# Mutating a nanobody against adenylate kinase

The target was adenylate kinase from Micavibrio aeruginosavorus.

Target sequence: MPKPTASNRIAIIGPSSSGKSTLAGNLSHMLEAPVLHLDQLAHIPHSNWKRQPSDFIVLEQRKFMLDNERWIIEGNYSVCMPERFDHADTVIWCDPSLAGCIYRYIKRCIEGDKNRAGALDGAKGEFSIELIKFTLNTYPKNKLKYANLIAQAPHLKLLHLKTFKDIKQFKL

Starting nanobody, numbered sequentially like the target: EVQLVESGGGVVQPGGSLRLSCVASRIISSDDIMAWYRQTPGNQRDWLATIAIGDNTKYADSVKGRFTVSRDNAKNTVYLQMNSLRPEDTALYYCRDRSNDYWGQGTLVTVSS

All structures and binding effects here were computed rather than measured, and the predictions may be mistaken.

## Round 1: I53Q

In the nanobody's CDR2, I53 lay against K143, L144 and A147 on a target helix. Mutating it to glutamine was computed to be highly unfavorable. The variant could not be placed reliably, so there were no new contacts to read. Leucine, alanine and the aliphatic stem of a lysine make a greasy patch, which a polar amide probably covered poorly.

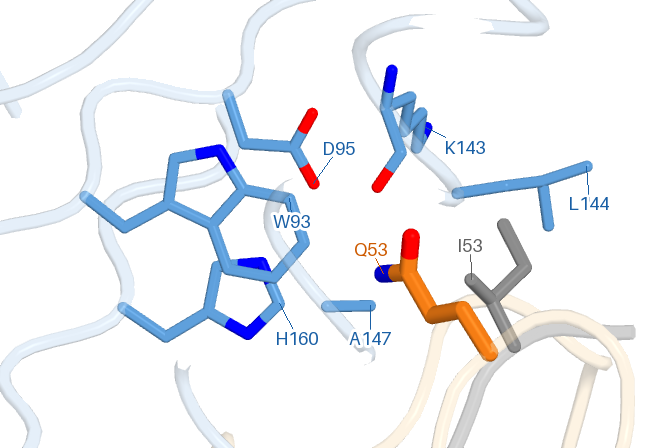
I53Q beside target K143, L144 and A147, with the old side chain gray, the new one orange and target residues blue. The close-ups each come from a single predicted structure, whose polar contacts are dashed; the discussion ignores those that don't recur across predictions.

## Round 2: I53R/R96E

The same isoleucine, resting on target K143, L144 and A147, became arginine, while CDR3's R96, which had no consistent target contact, became glutamate. Computed binding went down sharply, again without a trustworthy pose. A positive charge beside target K143 was a plausible liability, but the charge reversal at 96 could also have disturbed the nanobody itself.

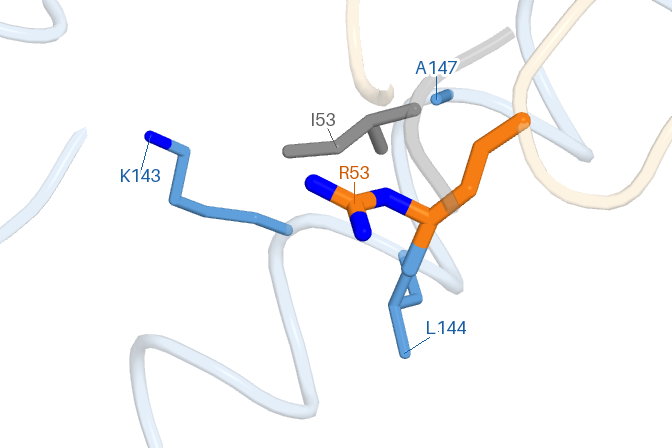
I53R with target K143, L144 and A147.

## Round 3: S29R/N56Y

S29 in CDR1 only grazed target K162, and N56 in CDR2 just reached target L144 and N148. With arginine and tyrosine in their places, predicted binding was improved, and this design became the baseline.

Y56 spread over target N148, A151 and Q152 and hydrogen-bonded to Q152, which the nanobody's K58 no longer leaned on. R29 sat near the like charge of target K162, hardly an obvious benefit. The tyrosine, offering both a broad ring and a hydroxyl to a partly polar helix face, seemed the likelier contributor, though neither mutation was tested alone.

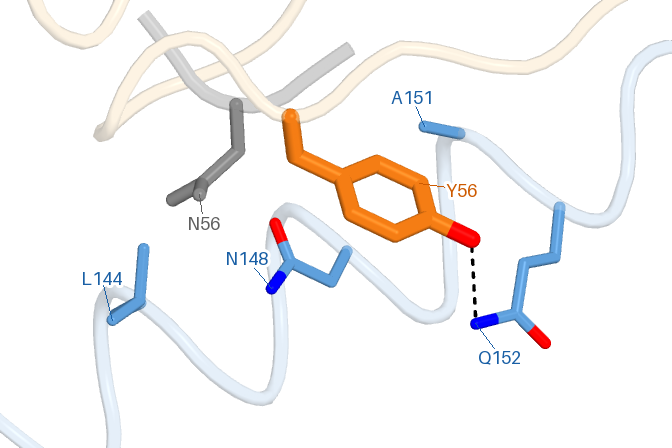
N56Y with target L144, N148, A151 and Q152.

## Round 4: D32G/I33F

Both mutations fell in CDR1, where D32 formed a salt bridge with target K162 and I33 nestled against target A147, I150 and L158. The pair was predicted to destabilize the complex severely, and no dependable binding geometry emerged. Glycine removed the partner for the lysine and may have loosened the loop, while phenylalanine may have been too large for the hydrophobic site. Either could have been responsible.

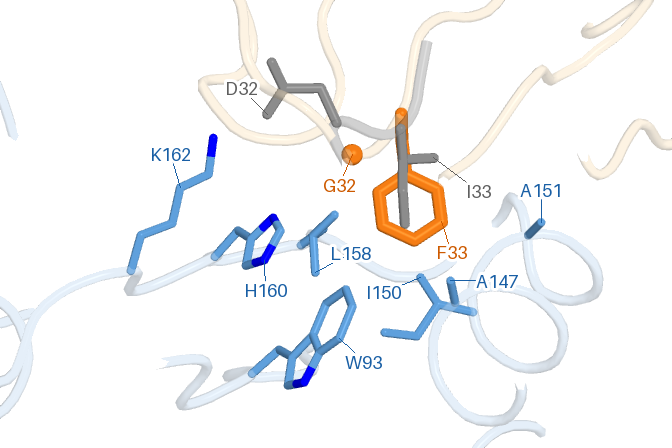
I33F and D32G with target residues including A147, I150, L158 and K162.

## Round 5: I53L

Here I53, in contact with target K143, L144 and A147, was exchanged for its isomer leucine. The variant was expected to be a stronger binder and was carried forward with R29 and Y56.

L53 kept K143 and L144 but gave up A147, so added contacts did not explain the gain. Moving the branch point outward may have let the side chain settle more comfortably. Together with the glutamine result, this suggested that the patch preferred an aliphatic group and was sensitive to its shape.

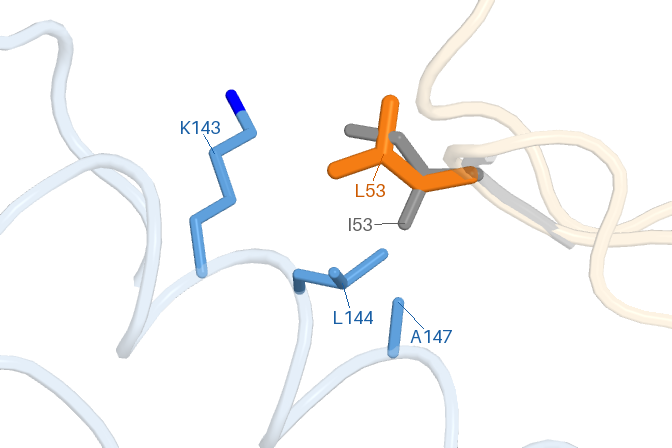
I53L with target K143, L144 and A147.

## Round 6: G54Y

The neighboring CDR2 residue, G54, made only glancing contact with target L144. Putting tyrosine there reduced predicted binding. The ring did lie against L144, but the nanobody's Y56 lost its packing against target Q152. One contact may have come at the expense of a better one, or the loop may have needed the backbone freedom of glycine.

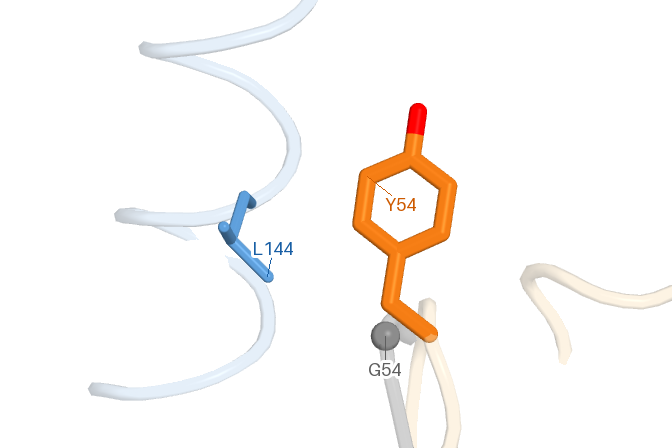
G54Y next to target L144.

## Round 7: D31Q/T50V/R98Y

D31 in CDR1 lay against target K143 and salt-bridged to it, close to the like-charged target D95. T50 in CDR2 touched target A151, and R98 in CDR3 hydrogen-bonded to the backbone of target I150, A153 and L156. Changing all three was computed to be strongly unfavorable.

Q31 shifted to target H160 and K162, with no salt bridge, and the nanobody's R29 drew away from both target lysines. V50 still met A151. Y98 rested on I150 and L158 and kept backbone hydrogen bonds to A153 and L156, but not I150. The lost charges were the main suspects, since a single hydroxyl cannot serve several carbonyls as well as a guanidinium group can.

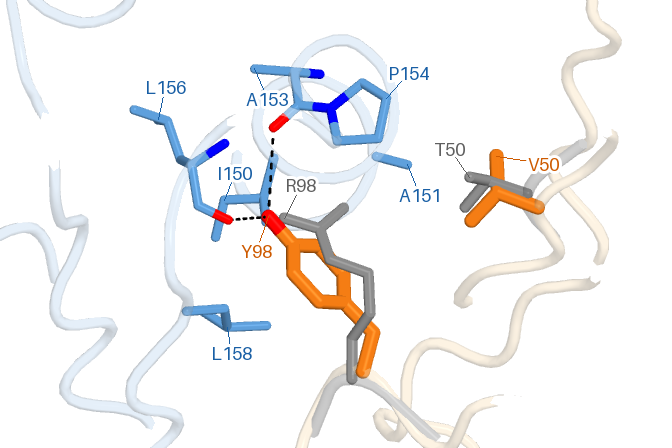
R98Y and T50V with target I150, A151, A153, P154, L156 and L158.

## Round 8: D32W/I33W/G54L

In the baseline, D32 paired with target K162, I33 contacted target W93 and I150, and G54 brushed target L144. With two tryptophans and a leucine installed, computed binding fell steeply and the pose became uncertain. All three mutations added bulk, so crowding was a reasonable guess, compounded by removal of the salt bridge.

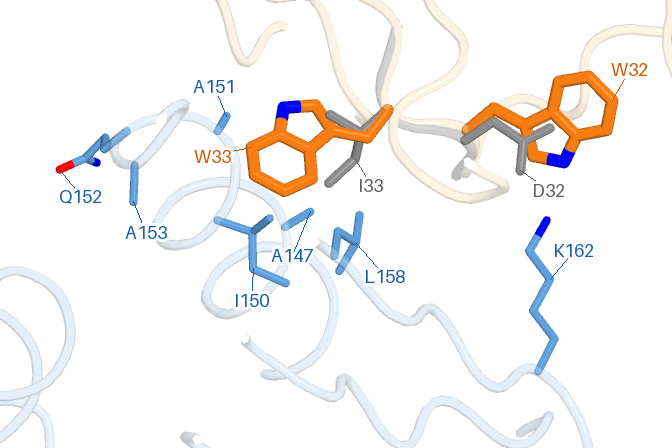
I33W and D32W, overlaid on the earlier design's pose, with target residues including I150, L158 and K162.

## Round 9: D32N/T50V/K58H

These mutations replaced D32, salt-bridged to target K162; T50, resting on target A151; and CDR2's K58, which only skimmed A151. The combination was predicted to stabilize the complex, and all three joined the baseline.

N32 hydrogen-bonded to K162, and the nanobody's D31 picked up a salt bridge to that lysine, so its charge still had a partner. V50 offered A151 a methyl in place of a hydroxyl, and H58 settled against target Q152. Each change made chemical sense, but their shares could not be separated. Valine's presence here also hinted that it had not been the main problem in round 7.

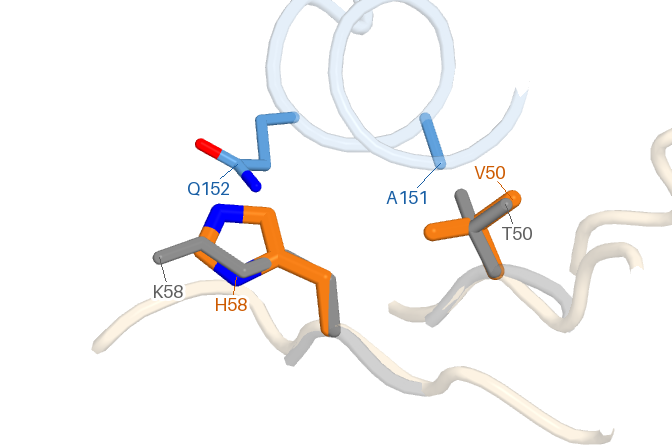
K58H and T50V with target A151 and Q152.

## Round 10: D55G

D55 in CDR2 had no persistent contact with the target. Replacing it with glycine left predicted binding essentially unchanged, and the baseline kept its aspartate. G55 made no steady contact either, although the nanobody's R29 now lay against target K162. The side chain at 55 apparently contributed little.

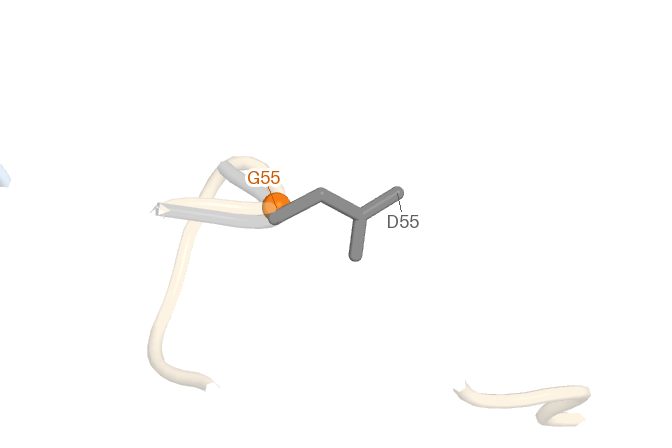
D55G, with no target residue near enough to be shown.

## Round 11: I33T/L53S

I33 sat against target I150 and L158, and L53 against target K143 and L144. The design with threonine and serine at these positions was expected to be a weaker binder. T33 only just reached L158, while S53 made faint contact with L144, A147 and N148. The smaller, polar side chains probably left both hydrophobic patches poorly covered.

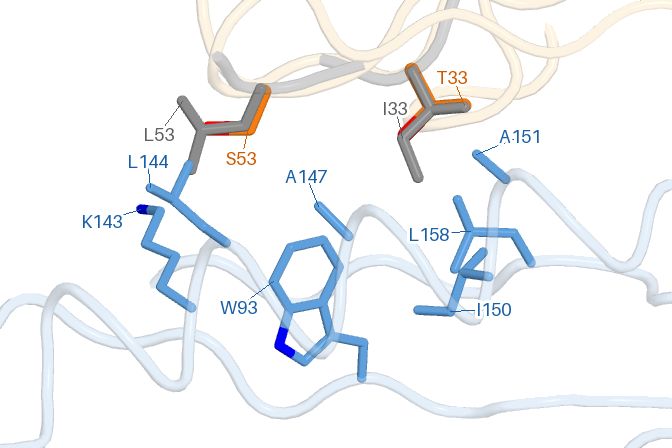
L53S and I33T with target residues including K143, L144, I150 and L158.

## Round 12: A52L

A52 in CDR2 rested on target A147. When it was enlarged to leucine, computed binding went down.

L52 touched both A147 and N148, but its neighbors rearranged. The nanobody's Y56 left target N148 and A151 for L144, H58 gained a hydrogen bond to N148, and I33 lost target L158. The alanine pair had probably allowed a close approach to the helix that leucine could not preserve.

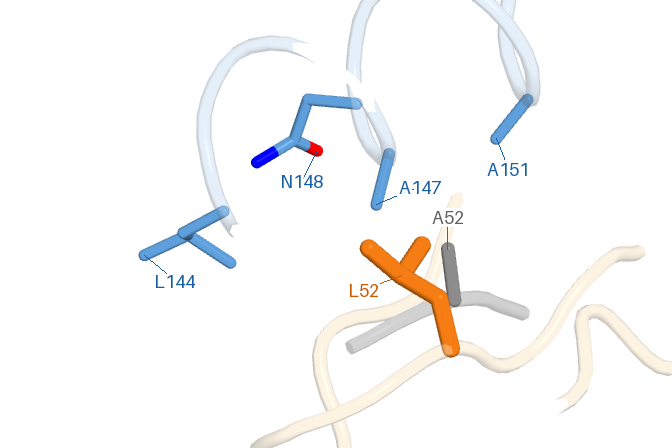
A52L with target L144, A147, N148 and A151.

## Round 13: D31S/R98K

By now D31 bridged to both target K143 and K162, despite the nearby target D95, and R98 still held the backbone of target I150, A153 and L156. Substituting serine and lysine was computed to be unfavorable.

S31 lost both salt bridges and only brushed its surroundings, and the nanobody's R29 moved away from K143. K98 retained a positive charge but none of the backbone hydrogen bonds. That pointed to arginine's flat array of donors as the useful feature, though the loss at 31 could also have explained the result.

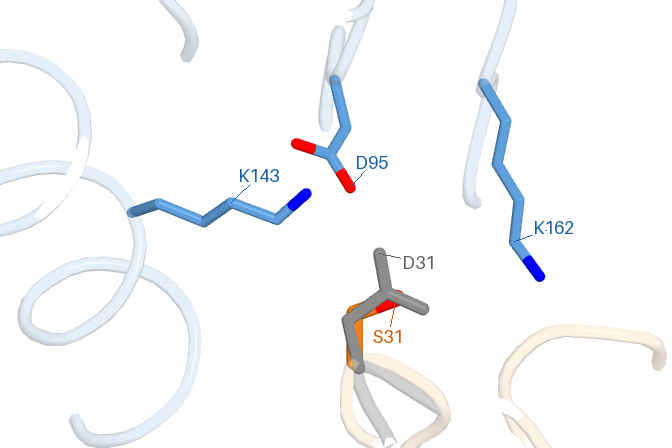
D31S with target D95, K143 and K162.

## Round 14: H58K/R98L/S99A

H58, which lay on target Q152, reverted to lysine. In CDR3, leucine replaced R98, with its three target backbone partners, and alanine replaced S99, which touched and hydrogen-bonded to target H160. Predicted binding was greatly reduced.

K58 still contacted Q152 and hydrogen-bonded to its backbone, but L98 merely grazed target L158 and A99 rested on it. The nanobody's L53 regained target A147, while N32 lost its bond to target K162 and I33 lost L158. Stripping the hydrogen-bonding groups from CDR3 was the likeliest cause.

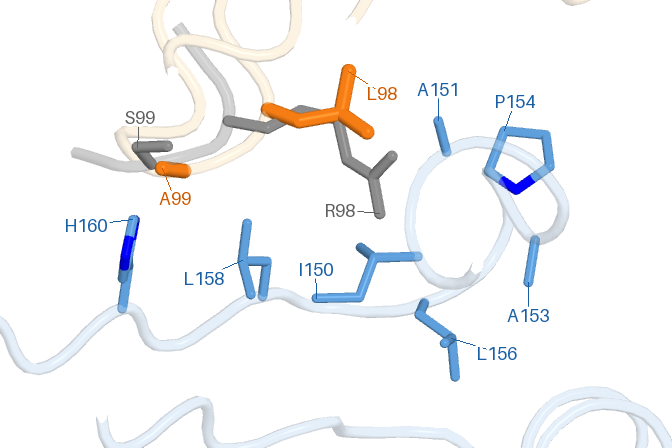
R98L and S99A with target residues including I150, A153, L156, L158 and H160.

## Round 15: L53F/G54S/S99G

L53 covered target K143 and L144, G54 lightly touched L144, and S99 was hydrogen-bonded to target H160. The triple mutant was expected to be a much weaker binder.

F53 kept only L144, and S54 added no firm contact. G99 lost the hydrogen bond, and the nanobody's I33 again came off target L158. A poorly fitting ring, a more restricted CDR2 backbone and the missing serine hydroxyl could all have contributed.

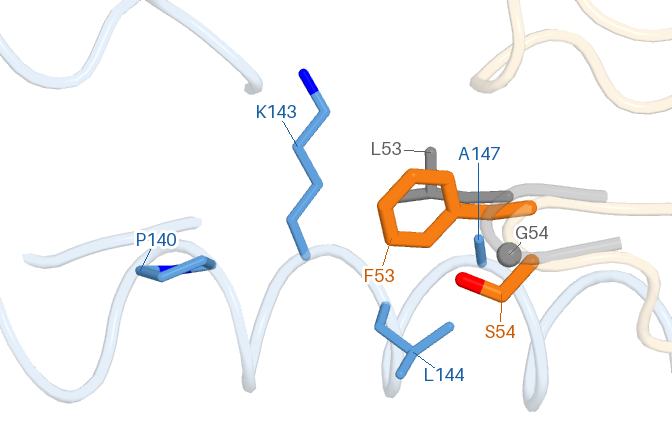
L53F and G54S with target P140, K143, L144 and A147.

## The best design and what the target wants

The best design came from round 9 and carried S29R/D32N/T50V/I53L/N56Y/K58H. Its predicted binding was greatly improved over the start, and its modelled interface was confident.

Final sequence: EVQLVESGGGVVQPGGSLRLSCVASRIIRSDNIMAWYRQTPGNQRDWLAVIALGDYTHYADSVKGRFTVSRDNAKNTVYLQMNSLRPEDTALYYCRDRSNDYWGQGTLVTVSS

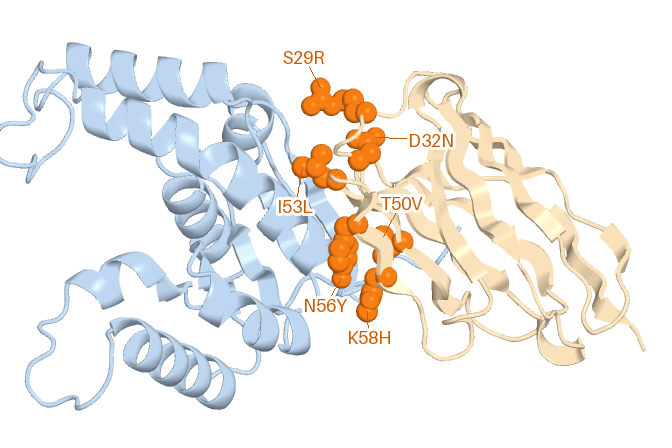
The final complex, with the target pale blue, the nanobody pale orange and side chains that differ from the start as orange spheres.

Along the target helix from K143 to Q152, the predictions favored closely fitted nanobody side chains: leucine at 53 over K143 and L144, alanine at 52 against A147, and glycine at 54. The best design also placed V50 on A151, Y56 across N148, A151 and Q152, and H58 on Q152. A medium aliphatic residue at 33 covered target I150 and L158, while framework W47 and W103 rested on target P154 and P2.

Around this core, the predictions favored an acid at nanobody position 31 for target K143 and K162, a hydrogen-bonding residue at 32 for K162, arginine at 98 for the backbone of I150, A153 and L156, and serine at 99 for H160. These preferences, like those at 33, 50, 56 and 58, rested on combined mutations and were less certain. Position 55 appeared tolerant, and R29 had no clear role.

The predictions argued against extra bulk at 52 and 54, polar or aromatic replacements at 33 and 53, and giving up the polar anchors at 31, 98 and 99 for new packing.